Engineer: A threonine near the target's C-terminus offers its backbone for hydrogen bonding to our nanobody. The target is a DUF1890 domain-containing protein from the Stenosarchaea group.

Target sequence: MPIPNGLTDALIVLGCPESSVQTAITLYLANKLKKEKIRVVVAGTRSAVNLIKVSDFERNYVDETVDLDRCIEDLAEKRIDFDLCFVFVHKDAGISYLATMHSISDAQLFAIVSGGDAEAFESMIDFECEKIVAKTSHNPIPLKKRIDQVITWDV

Starting nanobody: EVQLVESGGGVVQPGGSLRLSCAASGFNFRLSRMSWVRQAPGKGPEWVSWIHLLLVNGFYADSVKGRFTISRDNSKNTLYLQMNSLRPEDTALYYCARDRKRRKENVIEYSSQGTLVTVSS

Predicted starting complex, target first:
């Protein structure tokens, strides 16, 4: 049975808000996805989400922000799903979120791995996942370049 | 209104090369996972190569890795399969498909009719 070529949804899962590159990369990615006509949902803890809300106050880039635990519950209960899922990985919690999304979502999964321990975290990913990796703690440019090498943008 | 039209099949000797093309219309090509699937006589379908949405790099079955190259040209909505060092066991009906994962399984949403590739002396 044919499936209509309808709306495409992307989820961005935030890690710890202490990552200085996370907010910048999230807004860059959301901007590029929105130009592709992809709806962008950002999930995270309250403090991580608040950084996005303050940075995108007029909602120019991010369509929706949600609590991460609620998002995980809705995915696990099959109330929602996504076509693309990007997970920030710069501490141990990010690996846990990545593995969780691999288990509960059919989305094409991307790990955005950064920080001094980026190589170690990359090696912990032993399931199908596109990996965007840069050893950067505060400069978003290396991650932006890696995103552009992995993903083909129409614009 | 979705159309996938392939071309480039034919008869070739072992060690030869062929290039398959698949012109797509009626859907958002760049936001689609695209695959090449083959079916040899008496066998089930085999996914030989695929490209995920938004990605440049292709993926390959072990049986063709190093010999086949998948590519897409989003400006022409066209998927390609370059087949080099062809072997008699590559003889099959080849078709292109738009597919997706659903509950961890590949599901073909649309496919072309297929083009026969015959590798024999």
């Amino acid at each position: 049975m044919p499936i209509p070529n309808g709306l495409t949804d992307a989820l961005i899962v935030l890690g710890c808000p202490e990552s200085s590159v996370q907010t910048a990369i999230t807004l860059y990615l959301a901007n590029k996805l929105k130009k592709e006509k992809i709806r962008v949902v950002v999930a995270g803890t309250r403090s991580a989400v608040n950084l996005i809300k303050v940075s995108d106050f007029e909602r120019n880039y991010v369509d929706e922000t949600v609590d991460l635990d609620r998002c995980i519950e809705d995915l696990a209960e099959k109330r929602i799903d996504f076509d693309l899922c990007f997970v920030f990985v710069h501490k141990d919690a990010g690996i846990s979120y990545l593995a969780t999304m691999h288990s509960i979502s059919d989305a094409q999964l991307f790990a955005i791995v950064s920080g001094g321990d980026a190589e170690a975290f990359e090696s912990m990913i032993d399931f199908e996942c596109e990996k965007i990796v840069a050893k950067t703690s505060h400069n978003p440019i290396p991650l932006k370049k890696r995103i552009d090498q992995v993903i083909t943008w129409d614009v | 209104e979705v159309q996938l039209v392939e071309s480039g099949g034919g008869v070739v000797q072992p060690g030869g090369s062929l290039r398959l093309s698949c012109a797509a219309s009626g859907f958002n090509f760049r936001l689609s996972r695209m695959s090449w699937v083959r079916q040899a006589p008496g066998k089930g379908p085999e996914w030989v190569s695929w490209i995920h949405l938004l990605l440049v790099n292709g993926f390959y079955a072990d049986s063709v890795k190093g010999r086949f190259t998948i590519s897409r040209d989003n400006s022409k909505n066209t998927l390609y399969l370059q087949m080099n060092s062809l072997r008699p066991e590559d003889t099959a009906l080849y078709y292109c498909a738009r597919d997706r994962k659903r509950r961890k399984e590949n599901v073909i949403e649309y496919s072309s009719q297929g083009t026969l590739v015959t590798v024999s002396s």

Numbering runs sequentially along each chain, without an antibody scheme. How do the two meet?

Analyst: Every structure and outcome here comes from computational prediction, and none is measured. That threonine, target Thr152, pairs backbones with binder Leu54 in CDR2, the second binding loop. The neighbouring binder residues Leu53 and Leu55 lie against the target's strands, while CDR1 reaches helical Glu36 and CDR3 meets the target loop around Asp106.

Engineer: Take that design as the baseline. The first trial is p.Tyr110Trp, at the end of CDR3, where the tyrosine grazes target Ile3. Is that favourable for binding?

Analyst: No, it is predicted to be strongly unfavourable. No reliable binding pose emerges. The larger ring may fit poorly, but such a light original contact hardly explains the loss.

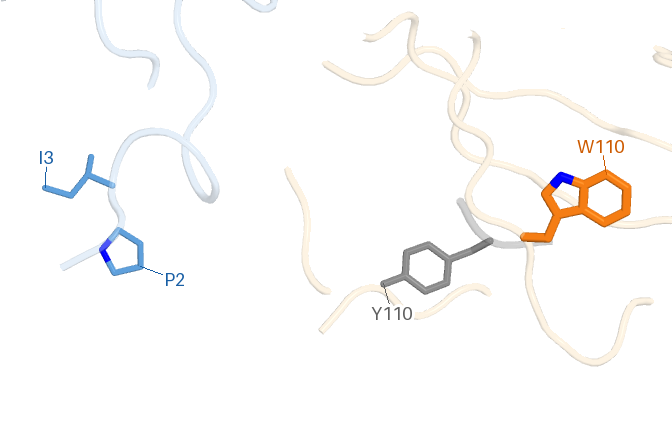
The p.Tyr110Trp site, with the old side chain gray, the new one orange, and target Pro2 and Ile3 blue. In every panel, a dashed line is a polar contact in that particular model; a bond that most other predictions lack is treated as absent in the text.

Engineer: Classify the combined effect of p.Phe27Tyr, p.Leu55Phe and p.Tyr110His. Binder Phe27 rests on target Asn5, Leu55 on target Phe110, Glu130 and Val150, and Tyr110 lightly on target Ile3.

Analyst: Predicted binding decreases. The nanobody's placement becomes uncertain. A rigid ring at 55 could crowd the target, although these mutations cannot be judged separately.

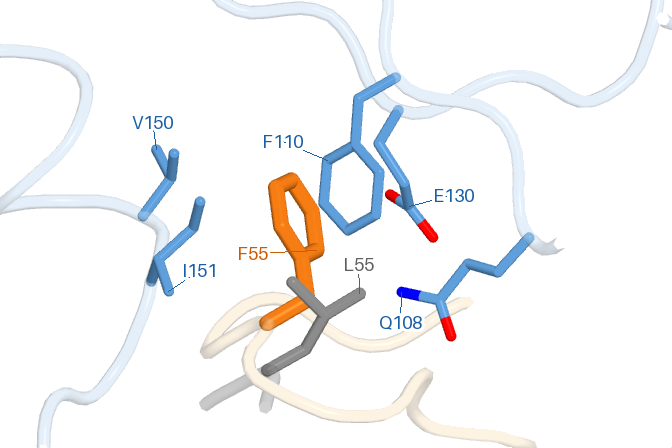
The p.Leu55Phe site beside target Phe110, Glu130 and Val150.

Engineer: Is p.Val56Met worth pursuing? This CDR2 valine only brushes target Val150 and Thr152.

Analyst: Yes, it is predicted to bind better, and it becomes the baseline. Met56 settles against target Thr152, probably because its longer, flexible side chain spans a gap that valine leaves in this version of the loop.

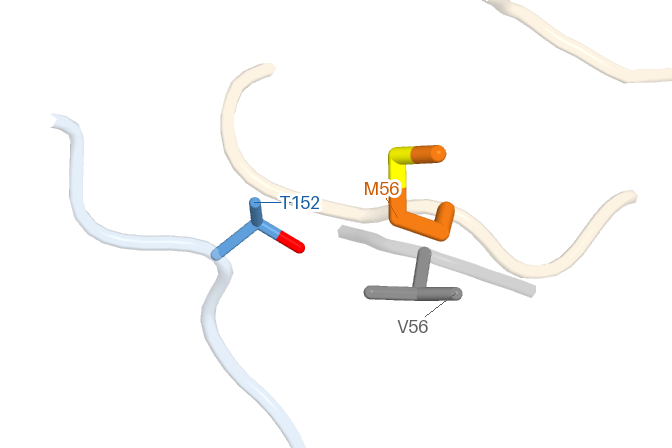
The p.Val56Met site beside target Thr152.

Engineer: Binder Leu53 lies against target Leu84 and Gln108, and its backbone hydrogen-bonds to that glutamine. How does p.Leu53Gly compare with the baseline?

Analyst: It is expected to bind far more weakly. No convincing complex forms. Glycine removes the side-chain packing and adds flexibility, which this loop may tolerate poorly with its other residues unchanged.

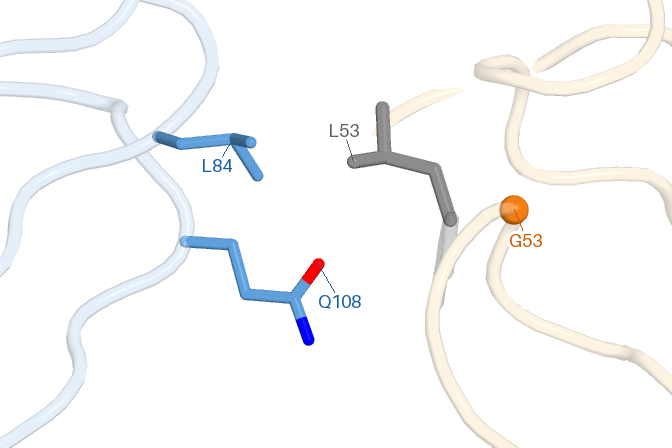
The p.Leu53Gly site with target Leu84 and Gln108.

Engineer: What would you anticipate from p.Asn28Asp, p.Leu31Ser and p.Arg102Lys together? Binder Leu31 leans on target Ile38, while Asn28 and Arg102 skim target Asn5 and Asp106, respectively.

Analyst: A steep decline in predicted binding. The pose is unresolved. Losing the hydrophobic contact between leucine and isoleucine is a plausible cause, but the other mutations may contribute.

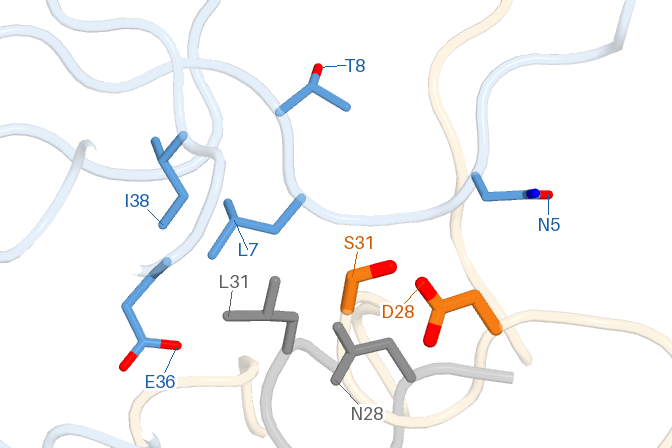
Mutations p.Leu31Ser and p.Asn28Asp near target Asn5, Glu36 and Ile38.

Engineer: Is p.Met56Tyr with p.Lys104Thr favourable? Binder Met56 touches target Thr152. In CDR3, Lys104 hydrogen-bonds to the backbone of target His102 and Ser105, and through its own backbone to target Asp106.

Analyst: No, the prediction is very unfavourable. It gives no dependable arrangement. Threonine is probably too short to reach the carbonyls that suit lysine's amino group, though the bulky tyrosine could also interfere.

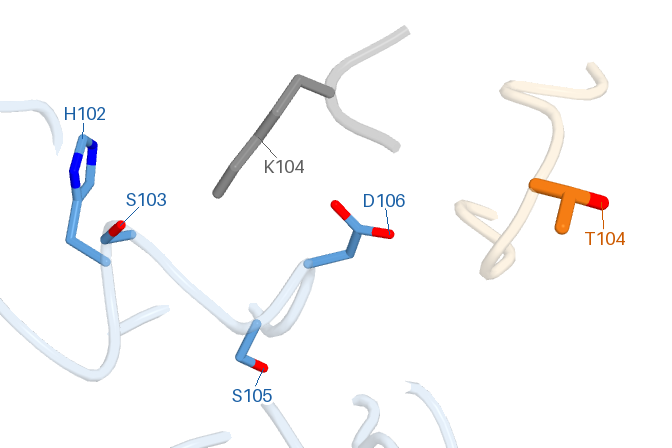
Mutation p.Lys104Thr, overlaid on the baseline pose, with target His102, Ser105 and Asp106.

Engineer: Classify p.Leu53Phe, which replaces the leucine lying on target Leu84 and Gln108.

Analyst: Computed binding decreases. Phe53 contacts target Asp83 and Leu84 and keeps its backbone bond to Gln108, but no longer packs against that glutamine. The ring seems to fit less well, even though binder His52 gains a hydrogen bond to target Gln108.

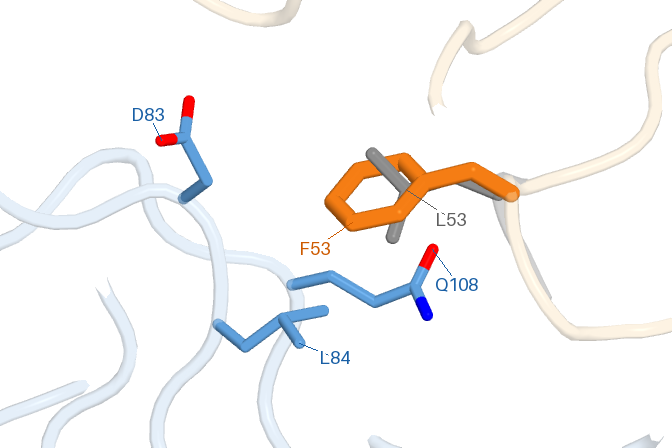
The p.Leu53Phe site with target Asp83, Leu84 and Gln108.

Engineer: In CDR1, Arg30 forms a salt bridge with target Glu36, hydrogen-bonds to the target's Thr152 backbone and rests against its Asp154. Is p.Arg30Val worth pursuing?

Analyst: No, it is predicted to bind much worse. The nanobody finds no clear position. Valine has neither arginine's reach nor its charge, so it probably breaks an anchor joining the target's helix and tail.

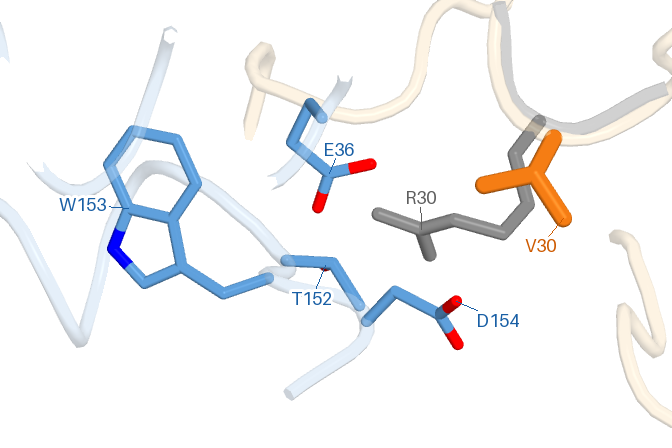
Mutation p.Arg30Val, overlaid on the baseline pose, with target Glu36, Thr152 and Asp154.

Engineer: In the current baseline, binder Tyr110 lies on target Pro2 and hydrogen-bonds to the backbone of target Ile3. How does p.Tyr110Leu compare?

Analyst: It is modelled to bind about as well, and the baseline stays. Leu110 makes no lasting target contact, suggesting that the tyrosine's hold on the target's N-terminus is dispensable.

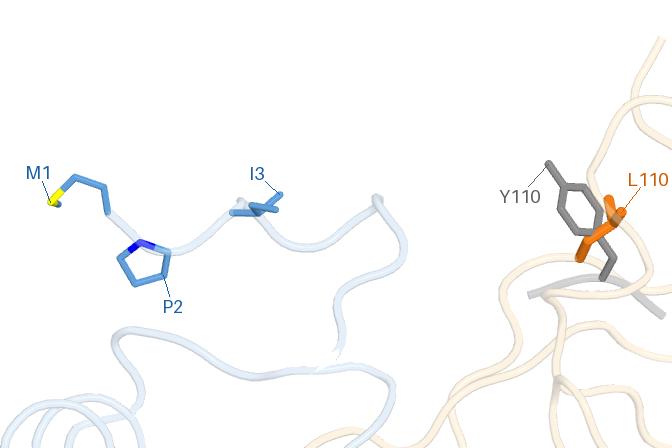
The p.Tyr110Leu site near target Met1, Pro2 and Ile3.

Engineer: What do you expect from p.Leu54Pro, p.Leu55Ile and p.Glu109Tyr? Binder Leu54 touches target Ile151 and pairs backbones with Thr152. Binder Leu55 sits among target Phe110, Glu130, Val150 and Ile151, while binder Glu109 has no regular partner.

Analyst: A large predicted decline. There is no trustworthy pose to inspect. Proline lacks an amide hydrogen and restricts the backbone, so it could disrupt the pairing, but this trial does not isolate it.

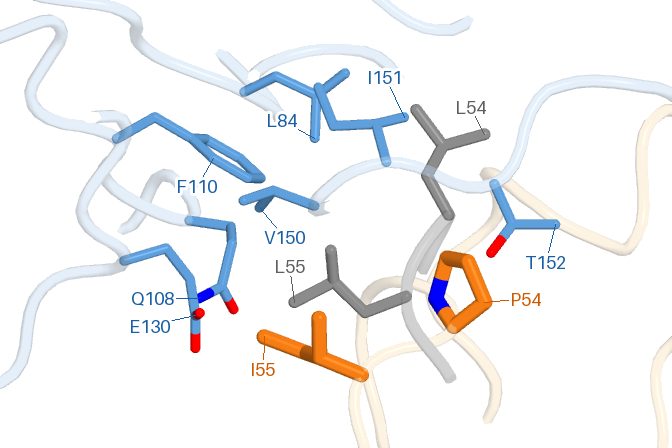
Mutations p.Leu55Ile and p.Leu54Pro with target Phe110, Ile151 and Thr152.

Engineer: Are p.Leu53Ile, p.Leu54Lys and p.Tyr110Met favourable together? The old residues contact, in order, target Leu84 and Gln108, Ile151 and Thr152, and Pro2 and Ile3.

Analyst: No, they are computed to be highly unfavourable. The complex is poorly defined. A charge beside hydrophobic target Ile151 may be costly, as may branching close to the backbone at binder position 53.

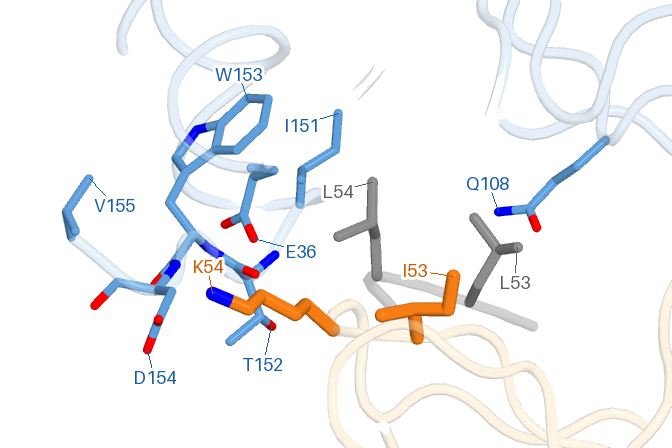
Mutations p.Leu54Lys and p.Leu53Ile, overlaid on the baseline pose, with target Gln108, Ile151 and Thr152.

Engineer: Classify p.His52Thr with p.Asn57His and p.Tyr110Leu. Binder His52 rests on target Gln108 and hydrogen-bonds to target Glu128, Asn57 grazes target Glu130, and Tyr110 meets the target's N-terminus.

Analyst: Predicted binding decreases sharply. No settled pose results. Since p.Tyr110Leu alone is roughly neutral, suspicion falls on the CDR2 mutations, perhaps through losing histidine's packing and hydrogen bond.

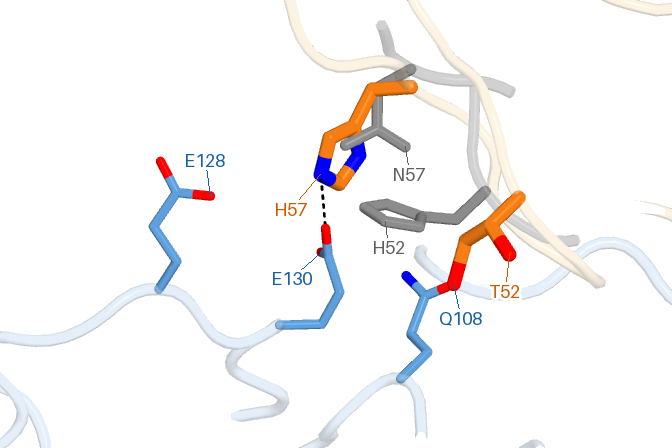
Mutations p.His52Thr and p.Asn57His with target Gln108, Glu128 and Glu130.

Engineer: Is p.His52Ile with p.Asn57Arg worth pursuing? Again, the histidine meets target Gln108 and Glu128, and the asparagine just reaches target Glu130.

Analyst: No, it is expected to bind far worse. The docking is unreliable. Arginine might seem suited to those glutamates, but opposite charge is apparently insufficient here, and either mutation could spoil the fit.

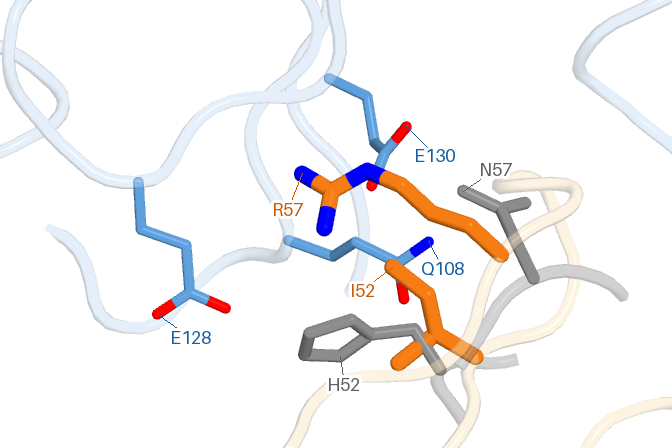
Mutations p.His52Ile and p.Asn57Arg, overlaid on the baseline pose, with target Gln108, Glu128 and Glu130.

Engineer: How does p.Leu53Gly with p.Leu55Ser compare with the baseline? Leu53 covers target Leu84 and Gln108, and Leu55 covers target Phe110, Glu130, Val150 and Ile151.

Analyst: It is predicted to bind far more tightly, and both mutations join the baseline. Gly53 keeps the backbone bond to target Gln108, and Ser55 hydrogen-bonds to target Glu130. Binder Arg30 gains packing against target Thr152 and a salt bridge with Asp154, while binder Leu31 reaches target Leu7.

The same glycine alone is strongly unfavourable, so its effect depends on position 55. A hydroxyl suits a carboxylate better than leucine does, and shrinking both residues may let the loop reseat. Serine is not tested alone.

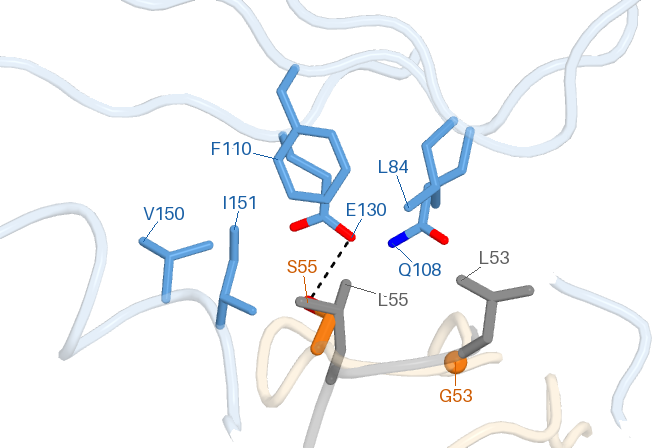
Mutations p.Leu55Ser and p.Leu53Gly with target Leu84, Gln108, Phe110 and Glu130.

Engineer: What would you anticipate from p.Leu31Asn, p.Leu54Val and p.Tyr110Leu? Both old leucines now touch target Leu7, Leu54 still pairs with target Thr152, and Tyr110 has no persistent contact.

Analyst: A severe decline in computed binding. The binding mode is unclear. Making position 31 polar while shortening 54 probably weakens the hydrophobic packing around target Leu7, although the individual effects are unknown.

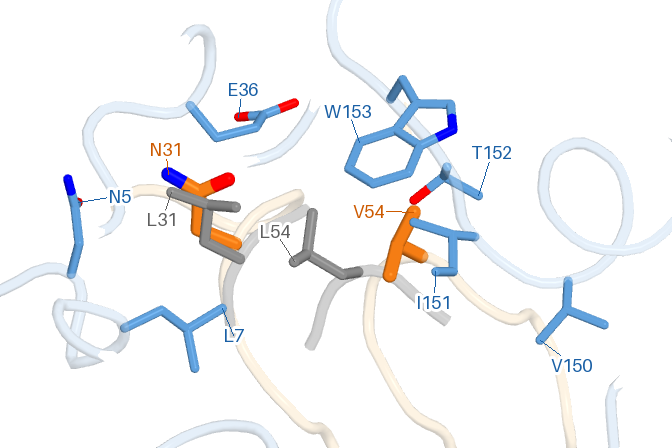
Mutations p.Leu54Val and p.Leu31Asn, overlaid on the baseline pose, with target Leu7, Ile151 and Thr152.

Engineer: Is p.Tyr110Arg favourable? That tyrosine currently has no stable partner on the target.

Analyst: No, it is predicted to be very unfavourable. No credible pose remains, and the contacts do not explain why.

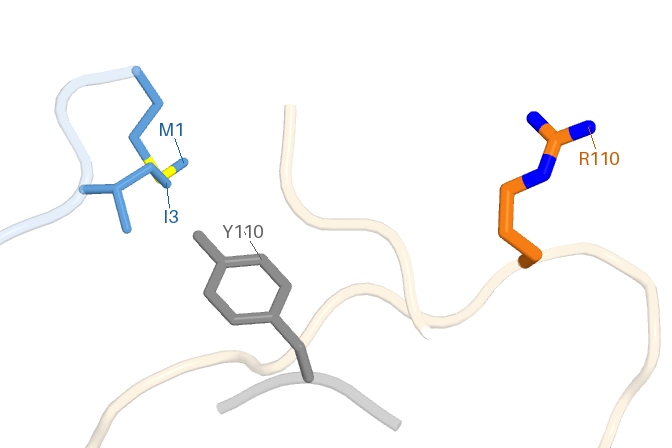
Mutation p.Tyr110Arg, overlaid on the baseline pose, with target Met1 and Ile3.

Engineer: Classify p.His52Phe, p.Met56Val and p.Glu105Arg together. Binder His52 contacts target Gln108 and Glu128. Met56 pairs backbones with target Val150 and touches target Thr152, while Glu105 in CDR3 has no steady partner.

Analyst: Predicted binding increases, and all three enter the baseline. Phe52 spreads across target Gln108, Leu109, Phe110, Glu128 and Glu130. Val56 keeps the backbone pairing and nestles against target Val150, while Arg105 makes no consistent contact.

Elsewhere, binder Arg33 gains a salt bridge with target Glu128, Asn57 packs against target Glu130, and Leu31 shifts from target Leu7 to Ile38. Binder Arg30 loses its recently added contacts. The broad aromatic packing may drive the gain, but no mutation is isolated.

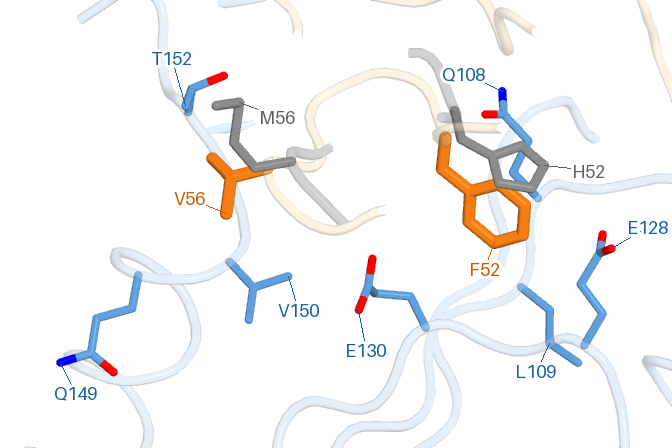
Mutations p.His52Phe and p.Met56Val with target Gln108, Glu128, Glu130 and Val150.

Engineer: Binder Trp50, at the base of CDR2, both hydrogen-bonds to and lies against target Glu128. Is p.Trp50Tyr worth pursuing?

Analyst: No, it is predicted to bind worse. Tyr50 keeps the hydrogen bond but loses the packing. Binder Arg33 loses its salt bridge to target Glu128, and Phe52 leaves target Leu109. Binder Leu31 trades target Ile38 for Leu7, Leu54 joins it there, and Arg30 regains its bridge to target Asp154, apparently without compensating. Tryptophan's larger ring may help organize the contacts around Glu128.

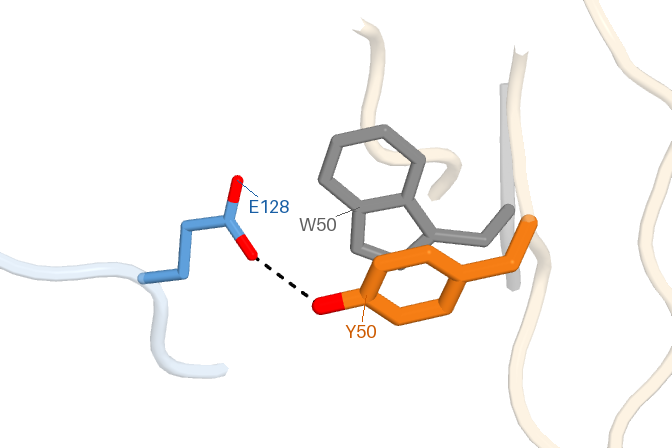
The p.Trp50Tyr site beside target Glu128.

Engineer: Which design ranks best overall?

Analyst: The one carrying p.His52Phe, p.Leu53Gly, p.Leu55Ser and p.Glu105Arg, with position 56 back to valine. Its predicted binding is far better than the start's, and its interface is modelled with confidence.

Final sequence: EVQLVESGGGVVQPGGSLRLSCAASGFNFRLSRMSWVRQAPGKGPEWVSWIFGLSVNGFYADSVKGRFTISRDNSKNTLYLQMNSLRPEDTALYYCARDRKRRKRNVIEYSSQGTLVTVSS

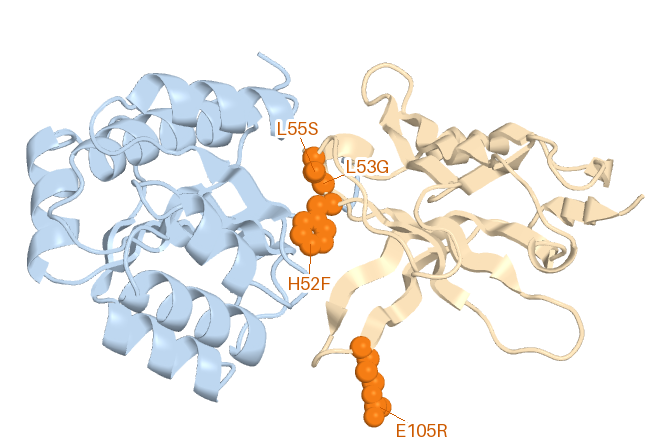
The whole final complex, with the target pale blue, the binder pale orange and side chains that differ from the start as orange spheres.

Engineer: What does this target want from a binder?

Analyst: The predictions favour a CDR2 whose backbone hydrogen-bonds to target Gln108, Val150 and Thr152. They favour small Gly53 together with polar Ser55, with Ser55 and Asn57 donating hydrogen bonds to target Glu130. Around target Glu128, the preferred design places aromatic Trp50 and Phe52 and positively charged Arg33.

They also favour long, basic Arg30 reaching target Glu36, and retaining hydrophobic Leu31 and Leu54 against target Ile38 and Ile151. In CDR3, Lys101 bonds to the backbone of target His102 and Ser105, and the Arg103 backbone meets target Asp106.

On the binder, they argue against valine at 30, tyrosine at 50, and glycine or phenylalanine at 53 while Leu55 remains. Polar residues at 31 and proline, lysine or valine at 54 look risky, though that evidence comes only from combinations. Even peripheral position 110 calls for care: leucine alone appears tolerated, but tryptophan and arginine are strongly disfavoured.